# Covering the sheet and rim of a DUF1795 protein with a minibinder

The site on this DUF1795 domain-containing protein from Rhodobacterales posed a problem of mixed chemistry. Its strands placed aliphatic and aromatic side chains among serines and threonines, while the neighboring helix and loops added amides and charges of both signs. Covering such a surface means burying nonpolar groups while paying for the water stripped from the polar ones beside them.

Target sequence: MFVFNEGTLDLPDSWKDQTINVISSTAAMEPGLTVSITRDTLPWGMGFSEYVEDQIKQIEDALDEFKLMGRKPATLSRAAAYEIECSWKAKQGPIHQIITTIQLADNRAMVITASVPGAMTPSQQTEVRRIVSTLNLQPRRS

Starting minibinder, 63 residues: GNYYNIELDPELLQRLRDVAERYRDDPKEAMSRSQDLIYGVPGLSVETQLDYETFAVEFLKNA

Predicted starting complex, target first:
């Protein structure tokens, strides 16, 4: 069963849910601020801390001028989480991101990525962290 | 929700996933090829190009 905002569809097990959520601000002072939500399954036998470290290594290996500006553990909606703040050079210029990885049940992860071209202002950083802090996970079905 | 009309192309997204899988052992090449695909599409806004680059990074992390 596939669940989305408006309801459900009965899909065969051979169908893969590839949902990406994209949310952007229409506030005049925050142009270019986008939040996305993506999902992953951890490799079998990999713990959450190891998964986060592997993810950081993969982006460090992939991205031009990657700079890890900060990292910290968190708890969101009673789930283990981990925040990183980074910048890297996209094709048309620098990008600044706050990436929060949340441990879900059944060996899954959810990633909330806030991005701006250039650098995040302090106001944008505060708002991103406020939004992420409001996460409310539904038990057993997300 | 705020208003922002982003229209994502499912075919482009699938091509980005395919690049991430095909070049999983060469992450710089994977990212470079993904960027070529994204910036080869005429008329995309800066915000949409940024979104596609973010998705390319996520697909590579998950490959």
């Amino acid at each position: 069963m596939f669940v989305f905002n408006e309801g459900t569809l009965d899909l065969p097990d051979s169908w893969k849910d590839q949902t990406i959520n994209v949310i952007s601000s229409t506030a005049a002072m925050e142009p270019g601020l986008t939040v996305s939500i993506t999902r992953d399954t951890l490799p079998w036998g990999m713990g959450f801390s190891e998964y986060v470290e592997d993810q950081i290594k993969q982006i460090e290996d992939a991205l031009d001028e990657f700079k890890l500006m900060g990292r910290k553990p968190a708890t969101l909606s009673r789930a283990a989480a981990y925040e990183i703040e980074c910048s890297w050079k996209a094709k048309q210029g620098p990008i600044h991101q706050i990436i929060t990885t949340i441990q879900l049940a059944d060996n899954r992860a959810m990633v909330i990525t806030a991005s701006v071209p250039g650098a995040m202002t302090p106001s944008q950083q505060t708002e991103v962290r406020r939004i992420v802090s409001t996460l409310n996970l539904q038990p057993r079905r997300s | 929700g705020n208003y922002y009309n982003i229209e994502l192309d499912p075919e482009l997204l699938q091509r980005l996933r395919d690049v991430a899988e095909r070049y999983r052992d060469d992450p710089k090449e994977a990212m470079s090829r993904s960027q070529d695909l994204i910036y080869g599409v005429p008329g995309l806004s800066v915000e949409t190009q940024l979104d596609y680059e973010t998705f390319a990074v996520e697909f590579l992390k998950n490959a």

All structures and binding outcomes described here were computed, and none was measured in an experiment. Each round applied one or two edits to the working design, the best variant up to that point, and compared the result with it.

## Helix 3 and the N-terminal loop

In round 1, the L60G variant was a weaker predicted binder than the starting design. Binder Leu60, late in helix 3, had only grazed target Gln58 and Ala62, yet the glycine variant could not be placed reliably on the target. Such light contacts explained little, and glycine may instead have destabilized the helix.

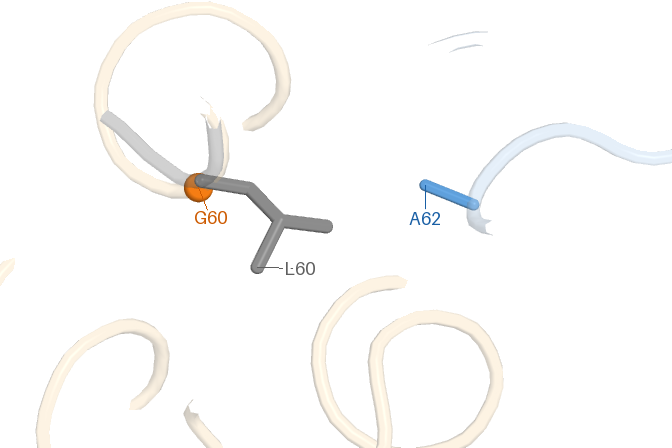
L60G beside target Ala62, with the old side chain in gray, the new one in orange and target residues in blue. Throughout, dashed lines are the polar contacts of just the one model drawn; the discussion ignores those that don't recur across predictions.

With I6M/V46L in round 2, the binder likely ranked far below the working design. Binder Ile6, in the N-terminal loop, had rested against target Val22, and binder Val46, in helix 3, against target Gln92. The variant had no dependable bound structure. Both edits kept nonpolar character, which suggested a problem of shape, though neither could be blamed individually.

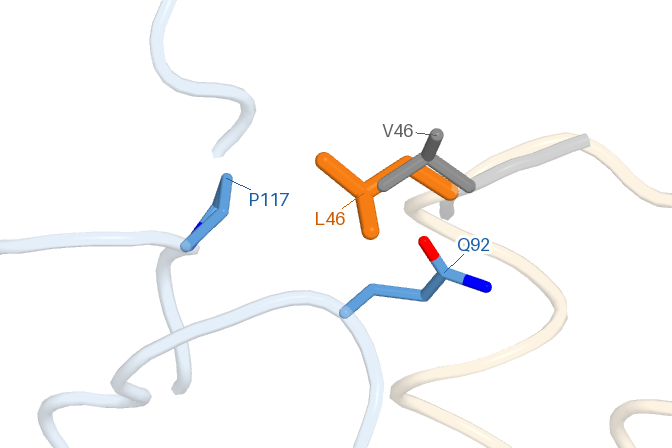
V46L with target Gln92 and Pro117.

The L60I/K61R variant of round 3 showed essentially unchanged predicted binding and was not carried forward. Binder Ile60 made a backbone hydrogen bond to target Gln58. Binder Arg61 still lay against target Gln55 and Ile59, but lacked the lysine's hydrogen bonds to Gln55. Elsewhere, binder Asp36 lost its salt bridge to target Lys91, and binder Thr54 lost touch with target Gln97 and Thr113. The contacts did not explain why these losses cost so little.

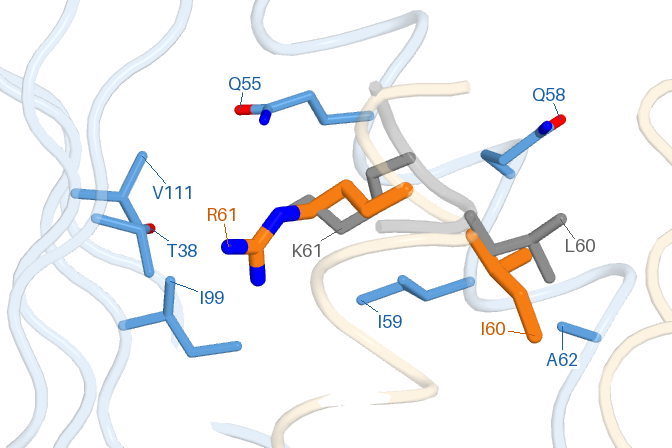
L60I/K61R among target residues including Gln55, Gln58, Ile59 and Ala62.

When V46M/E53D was made in round 4, modelled affinity fell sharply. In helix 3, binder Val46 had contacted target Gln92 and binder Glu53 had contacted target Ala90, but the variant's placement was uncertain. Methionine may have crowded the target loop, or the shorter aspartate, a poor helix former, may have weakened this stretch of the binder.

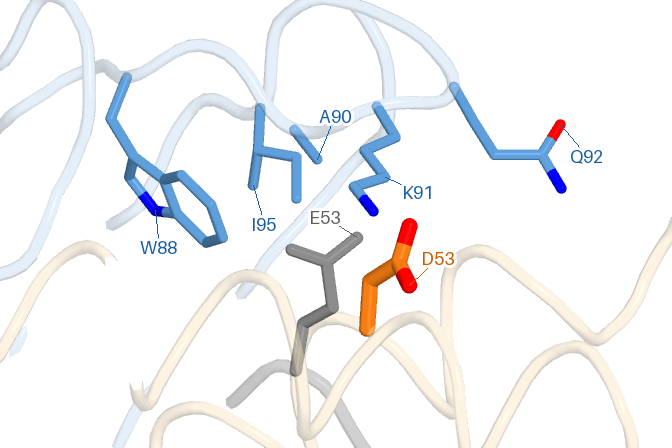
E53D near target Trp88, Ala90 and Ile95.

## The flanking helices and the central sheet

In round 5, the predicted affinity of R17A came out far behind that of the working design. Binder Arg17 had reached from helix 1 to target Gln18 in a loop, and no trustworthy complex emerged with alanine. A methyl group presumably could not span that gap, although arginine might also have supported the binder's own fold.

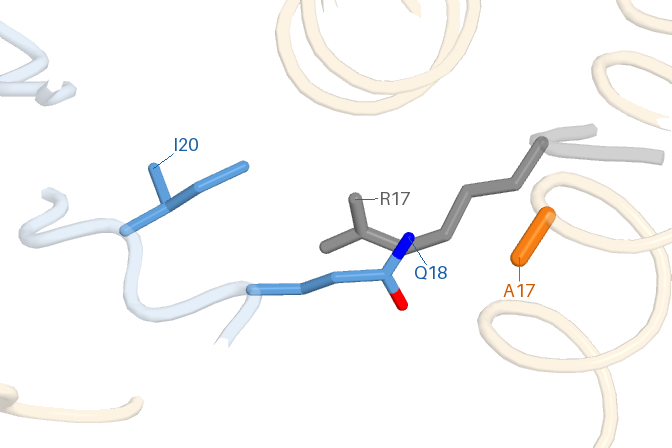
R17A with target Gln18 and Ile20.

P27D, placed in the working design in round 6, shifted computed binding unfavorably. Binder Pro27, in helix 2, had sat against Asp61 and Ala62 of the target helix. The new contacts could not be established, but putting a carboxylate next to target Asp61 plausibly exchanged a compact nonpolar contact for charge repulsion.

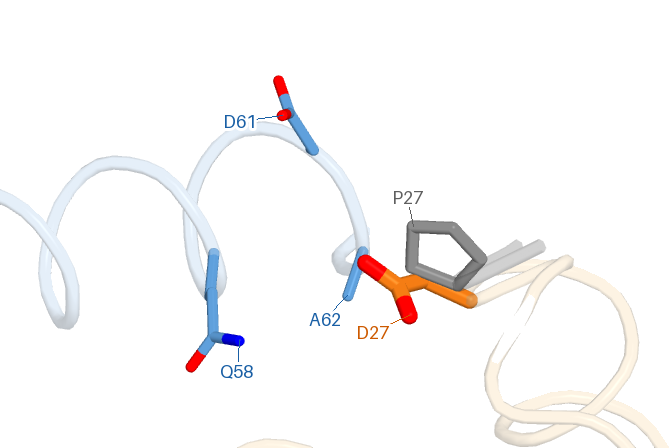
P27D beside target Gln58, Asp61 and Ala62.

The T54F variant of round 7 was predicted to be a much weaker binder than the working design. Binder Thr54, midway along helix 3, had hydrogen bonded to target Gln97 and leaned on target Thr113, both in strands. With phenylalanine, the binding mode was unresolved. The ring was probably too large for this close, polar approach between helix and sheet.

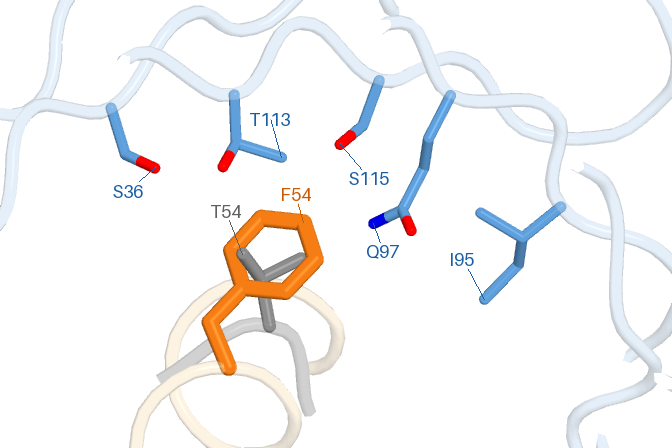
T54F among target Ser36, Ile95, Gln97, Thr113 and Ser115.

With R17K in round 8, the binder likely ranked below the working design. The contact between binder Arg17 and target Gln18 gave way to an uncertain complex, though the penalty was smaller than with alanine. Lysine's length and charge may have substituted in part, without supplying the broad hydrogen bonding group of arginine.

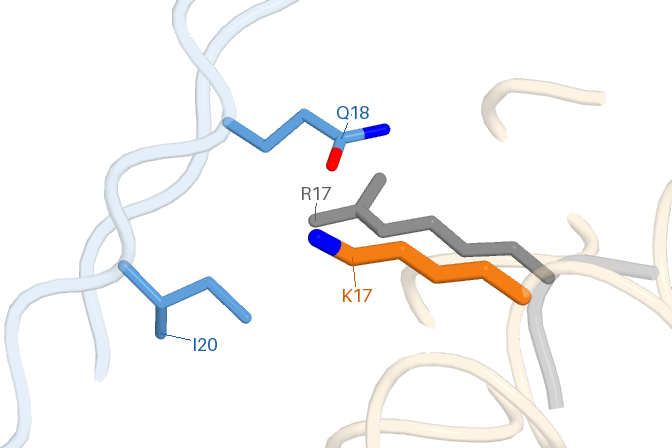
R17K with target Gln18 and Ile20.

In round 9, E58H showed better predicted binding and became the working design. Binder Glu58, in helix 3, had both touched and hydrogen bonded to Thr38 on the target sheet, and His58 kept only the packing. Binder Lys28 gained a hydrogen bond to the backbone of target Asp61 and contacts with target Ala62 and Asp64. Meanwhile, binder Arg17, Met31 and Val46 lost contact with target Gln18, Trp88 and Gln92, respectively. A largely neutral ring may have been easier to bury against the sheet than a carboxylate.

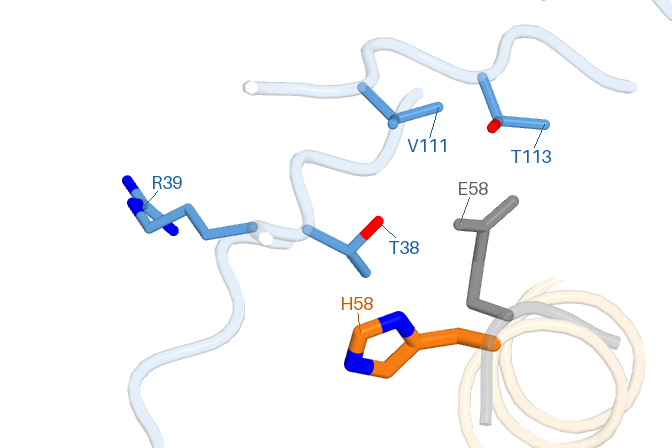
E58H with target Thr38, Arg39, Val111 and Thr113.

## The target's Lys91 loop and adjoining strands

When S32E/Y39N was made in helix 2 in round 10, predicted affinity slipped. Binder Ser32 had hydrogen bonded to target Lys91, whereas Glu32 lay against it and formed a salt bridge. Binder Asn39 only brushed target Lys91 and Gln92, which Tyr39 had covered. Binder Lys28 traded its hydrogen bond to target Asp61 and its packing against target Asp64 for a salt bridge to the latter, and binder Arg17 and Met31 recovered their lost contacts. These gains apparently did not repay the losses, but the cost could not be assigned to either edit.

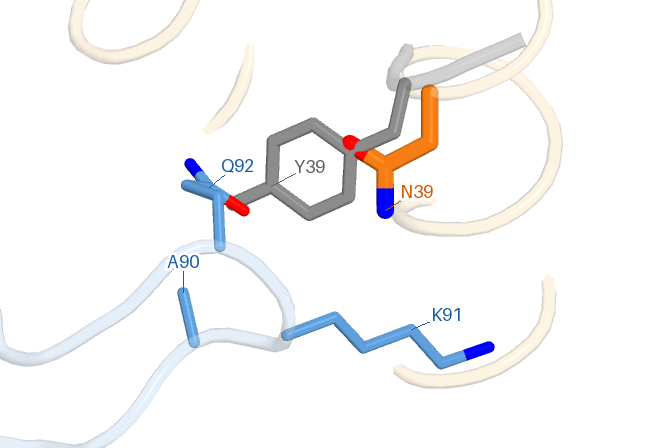
Y39N beside target Ala90, Lys91 and Gln92.

The computed affinity of E53K/T54S in round 11 came out far behind that of the working design. Binder Glu53 had been lying against target Trp88, and binder Thr54 against target Thr113. The variant gave no credible bound arrangement, and this round alone could not separate the charge reversal from the loss of threonine's methyl group.

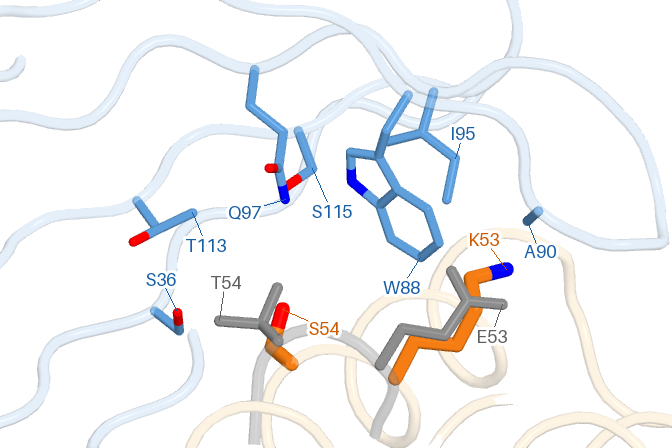
E53K/T54S among target residues including Trp88, Ile95, Gln97 and Thr113.

In round 12, D36V/F59I shifted predicted binding strongly for the worse. Binder Asp36, in helix 2, had formed a salt bridge with target Lys91, while binder Phe59, in helix 3, had covered target Ile20. The variant's position was uncertain. Valine could not pair with a charge and isoleucine lacked the broad aromatic face, so either loss might have mattered.

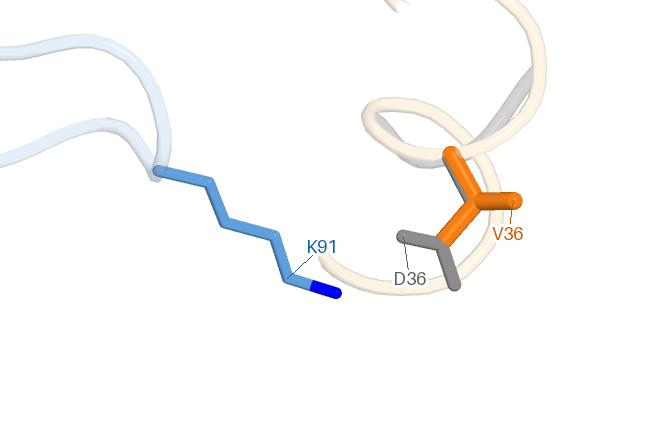
D36V near target Lys91, with the variant laid onto the working design's pose.

The Q35N variant of round 13 was a far weaker predicted binder than the working design. Binder Gln35, in helix 2, had run along target Ala90 and Lys91 and hydrogen bonded to the Lys91 backbone. No reliable complex was obtained with asparagine. Because it kept the amide but was one methylene shorter, lost reach was a likely cause, perhaps along with its poorer fit to a helix.

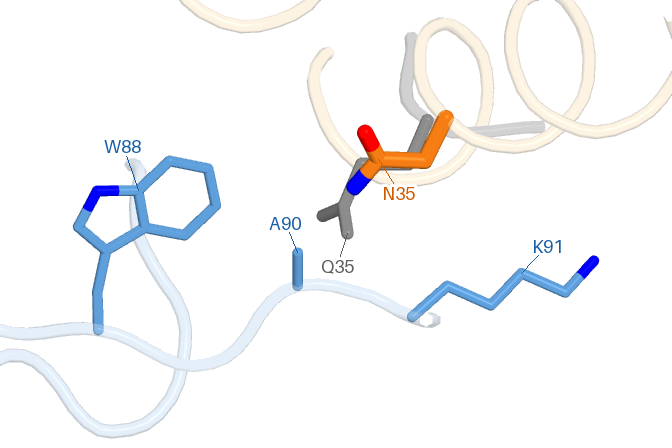
Q35N with target Trp88, Ala90 and Lys91.

## The sheet face and its borders

With D51K in round 14, the binder likely ranked far below the working design. Binder Asp51, in helix 3, had fitted against target Val22 and Thr34 and hydrogen bonded to the threonine. The lysine variant could not be positioned with any certainty. A long, positive side chain was presumably ill suited to a space occupied by a short hydrogen bond acceptor.

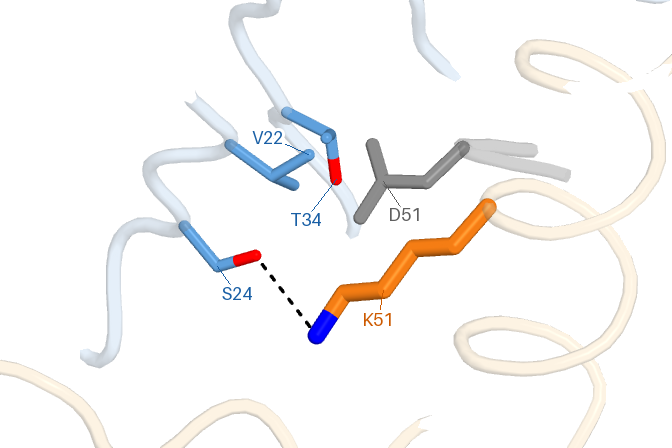
D51K with target Val22, Ser24 and Thr34.

In round 15, T54S showed about the same predicted binding and was not retained. Binder Thr54 had pressed against target Thr113, whereas serine only skimmed target Ser36, Gln97, Thr113 and Ser115. Taken with T54F, this suggested that the position needed a small side chain but could spare the methyl group. It also pointed to E53K as the main liability in round 11.

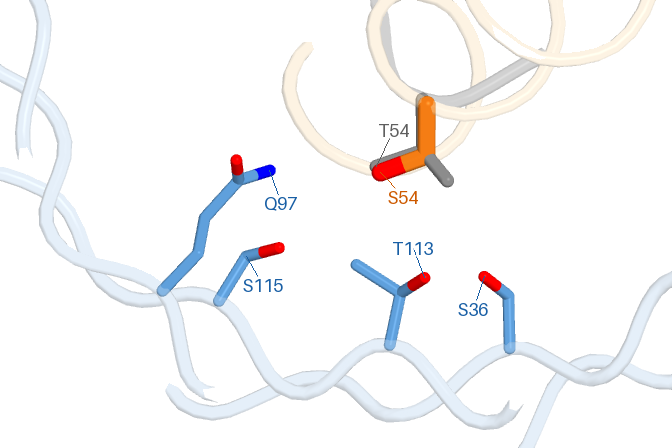
T54S among target Ser36, Gln97, Thr113 and Ser115.

When Q35E/K61R was made in round 16, modelled affinity climbed steeply, and both edits joined E58H in the working design. Binder Glu35 preserved glutamine's contacts with target Ala90 and Lys91, including the backbone hydrogen bond, consistent with a need for length there. Binder Lys61 had hydrogen bonded to target Gln55 while lying along Gln55 and Gln58. Arg61 kept that packing, hydrogen bonded instead to target Tyr51 and Gln58, and formed a salt bridge with target Asp40. Binder Leu8, Leu50 and Glu53 also gained contacts with target Val22, Pro117 and Ile95, respectively.

Arginine's ability to engage several polar partners offered a plausible explanation. However, K61R had brought no gain alongside L60I in round 3, before His58 was present, and neither Q35E nor K61R was tested alone. The credit therefore belonged to the pair.

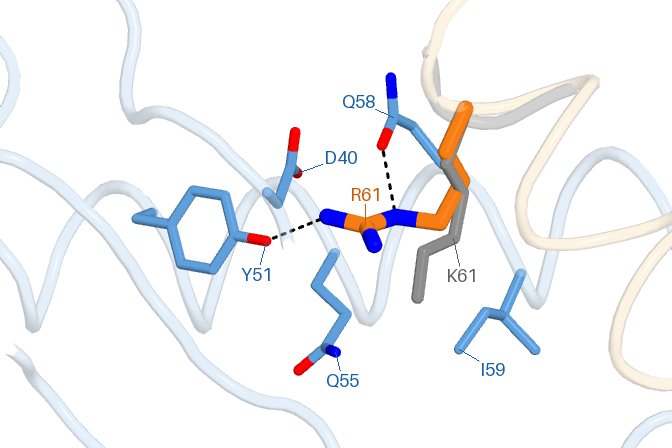
K61R with target Asp40, Tyr51, Gln55, Gln58 and Ile59.

In round 17, the predicted affinity of E53L came out ahead of the working design's, and the edit was kept. Binder Glu53 had touched target Trp88 and Ile95, and Leu53 retained the Trp88 contact. Binder Tyr39 gained contact with target Ala90 and binder Phe55 with target Thr38, while binder Leu50 parted from target Pro117. Leucine probably suited this nonpolar patch better than a charged group, a reading consistent with the poor results of the paired edits containing Asp53 or Lys53.

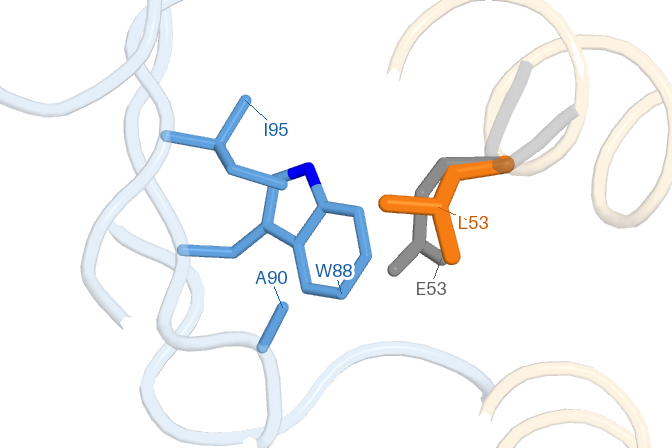
E53L beside target Trp88, Ala90 and Ile95.

## The whole interface

The best design overall carried Q35E/E53L/E58H/K61R. It ranked far above the starting design in predicted binding, and its interface was modelled with confidence.

Final sequence: GNYYNIELDPELLQRLRDVAERYRDDPKEAMSRSEDLIYGVPGLSVETQLDYLTFAVHFLRNA

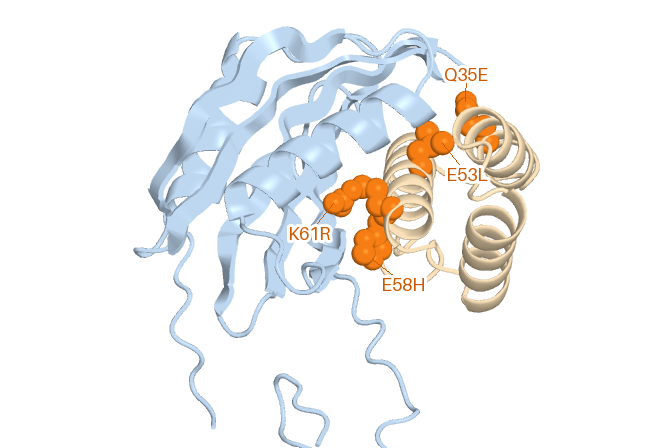
The final complex, with the target in pale blue, the binder in pale orange and the side chains changed by Q35E/E53L/E58H/K61R as orange spheres.

The predictions favored a helix 3 that matched the target's chemistry patch by patch. This meant nonpolar Leu53 against target Trp88, a small threonine or serine at binder position 54, short acidic Asp51 at target Thr34, and histidine over glutamate at position 58, by target Thr38. Binder Leu50, Phe55 and Phe59 supplied nonpolar cover around target Ile95, Val22 and Ile20, though their individual contributions were not isolated.

At the rim, the predictions favored long polar side chains: binder Arg17 toward target Gln18 and, as a pair, binder Glu35 at the target's Lys91 loop and binder Arg61 near target Asp40. They also supported keeping binder Pro27 against the target helix and, on the evidence of paired edits only, binder Ser32, Asp36 and Tyr39 around target Lys91.

They disfavored aromatic bulk at binder position 54, lysine at 51 or 53, aspartate at 27, glycine at 60 and shorter side chains at 17 or 35. Even conservative swaps could lower predicted binding, so the favored side chains matched this target in reach and shape as well as in charge.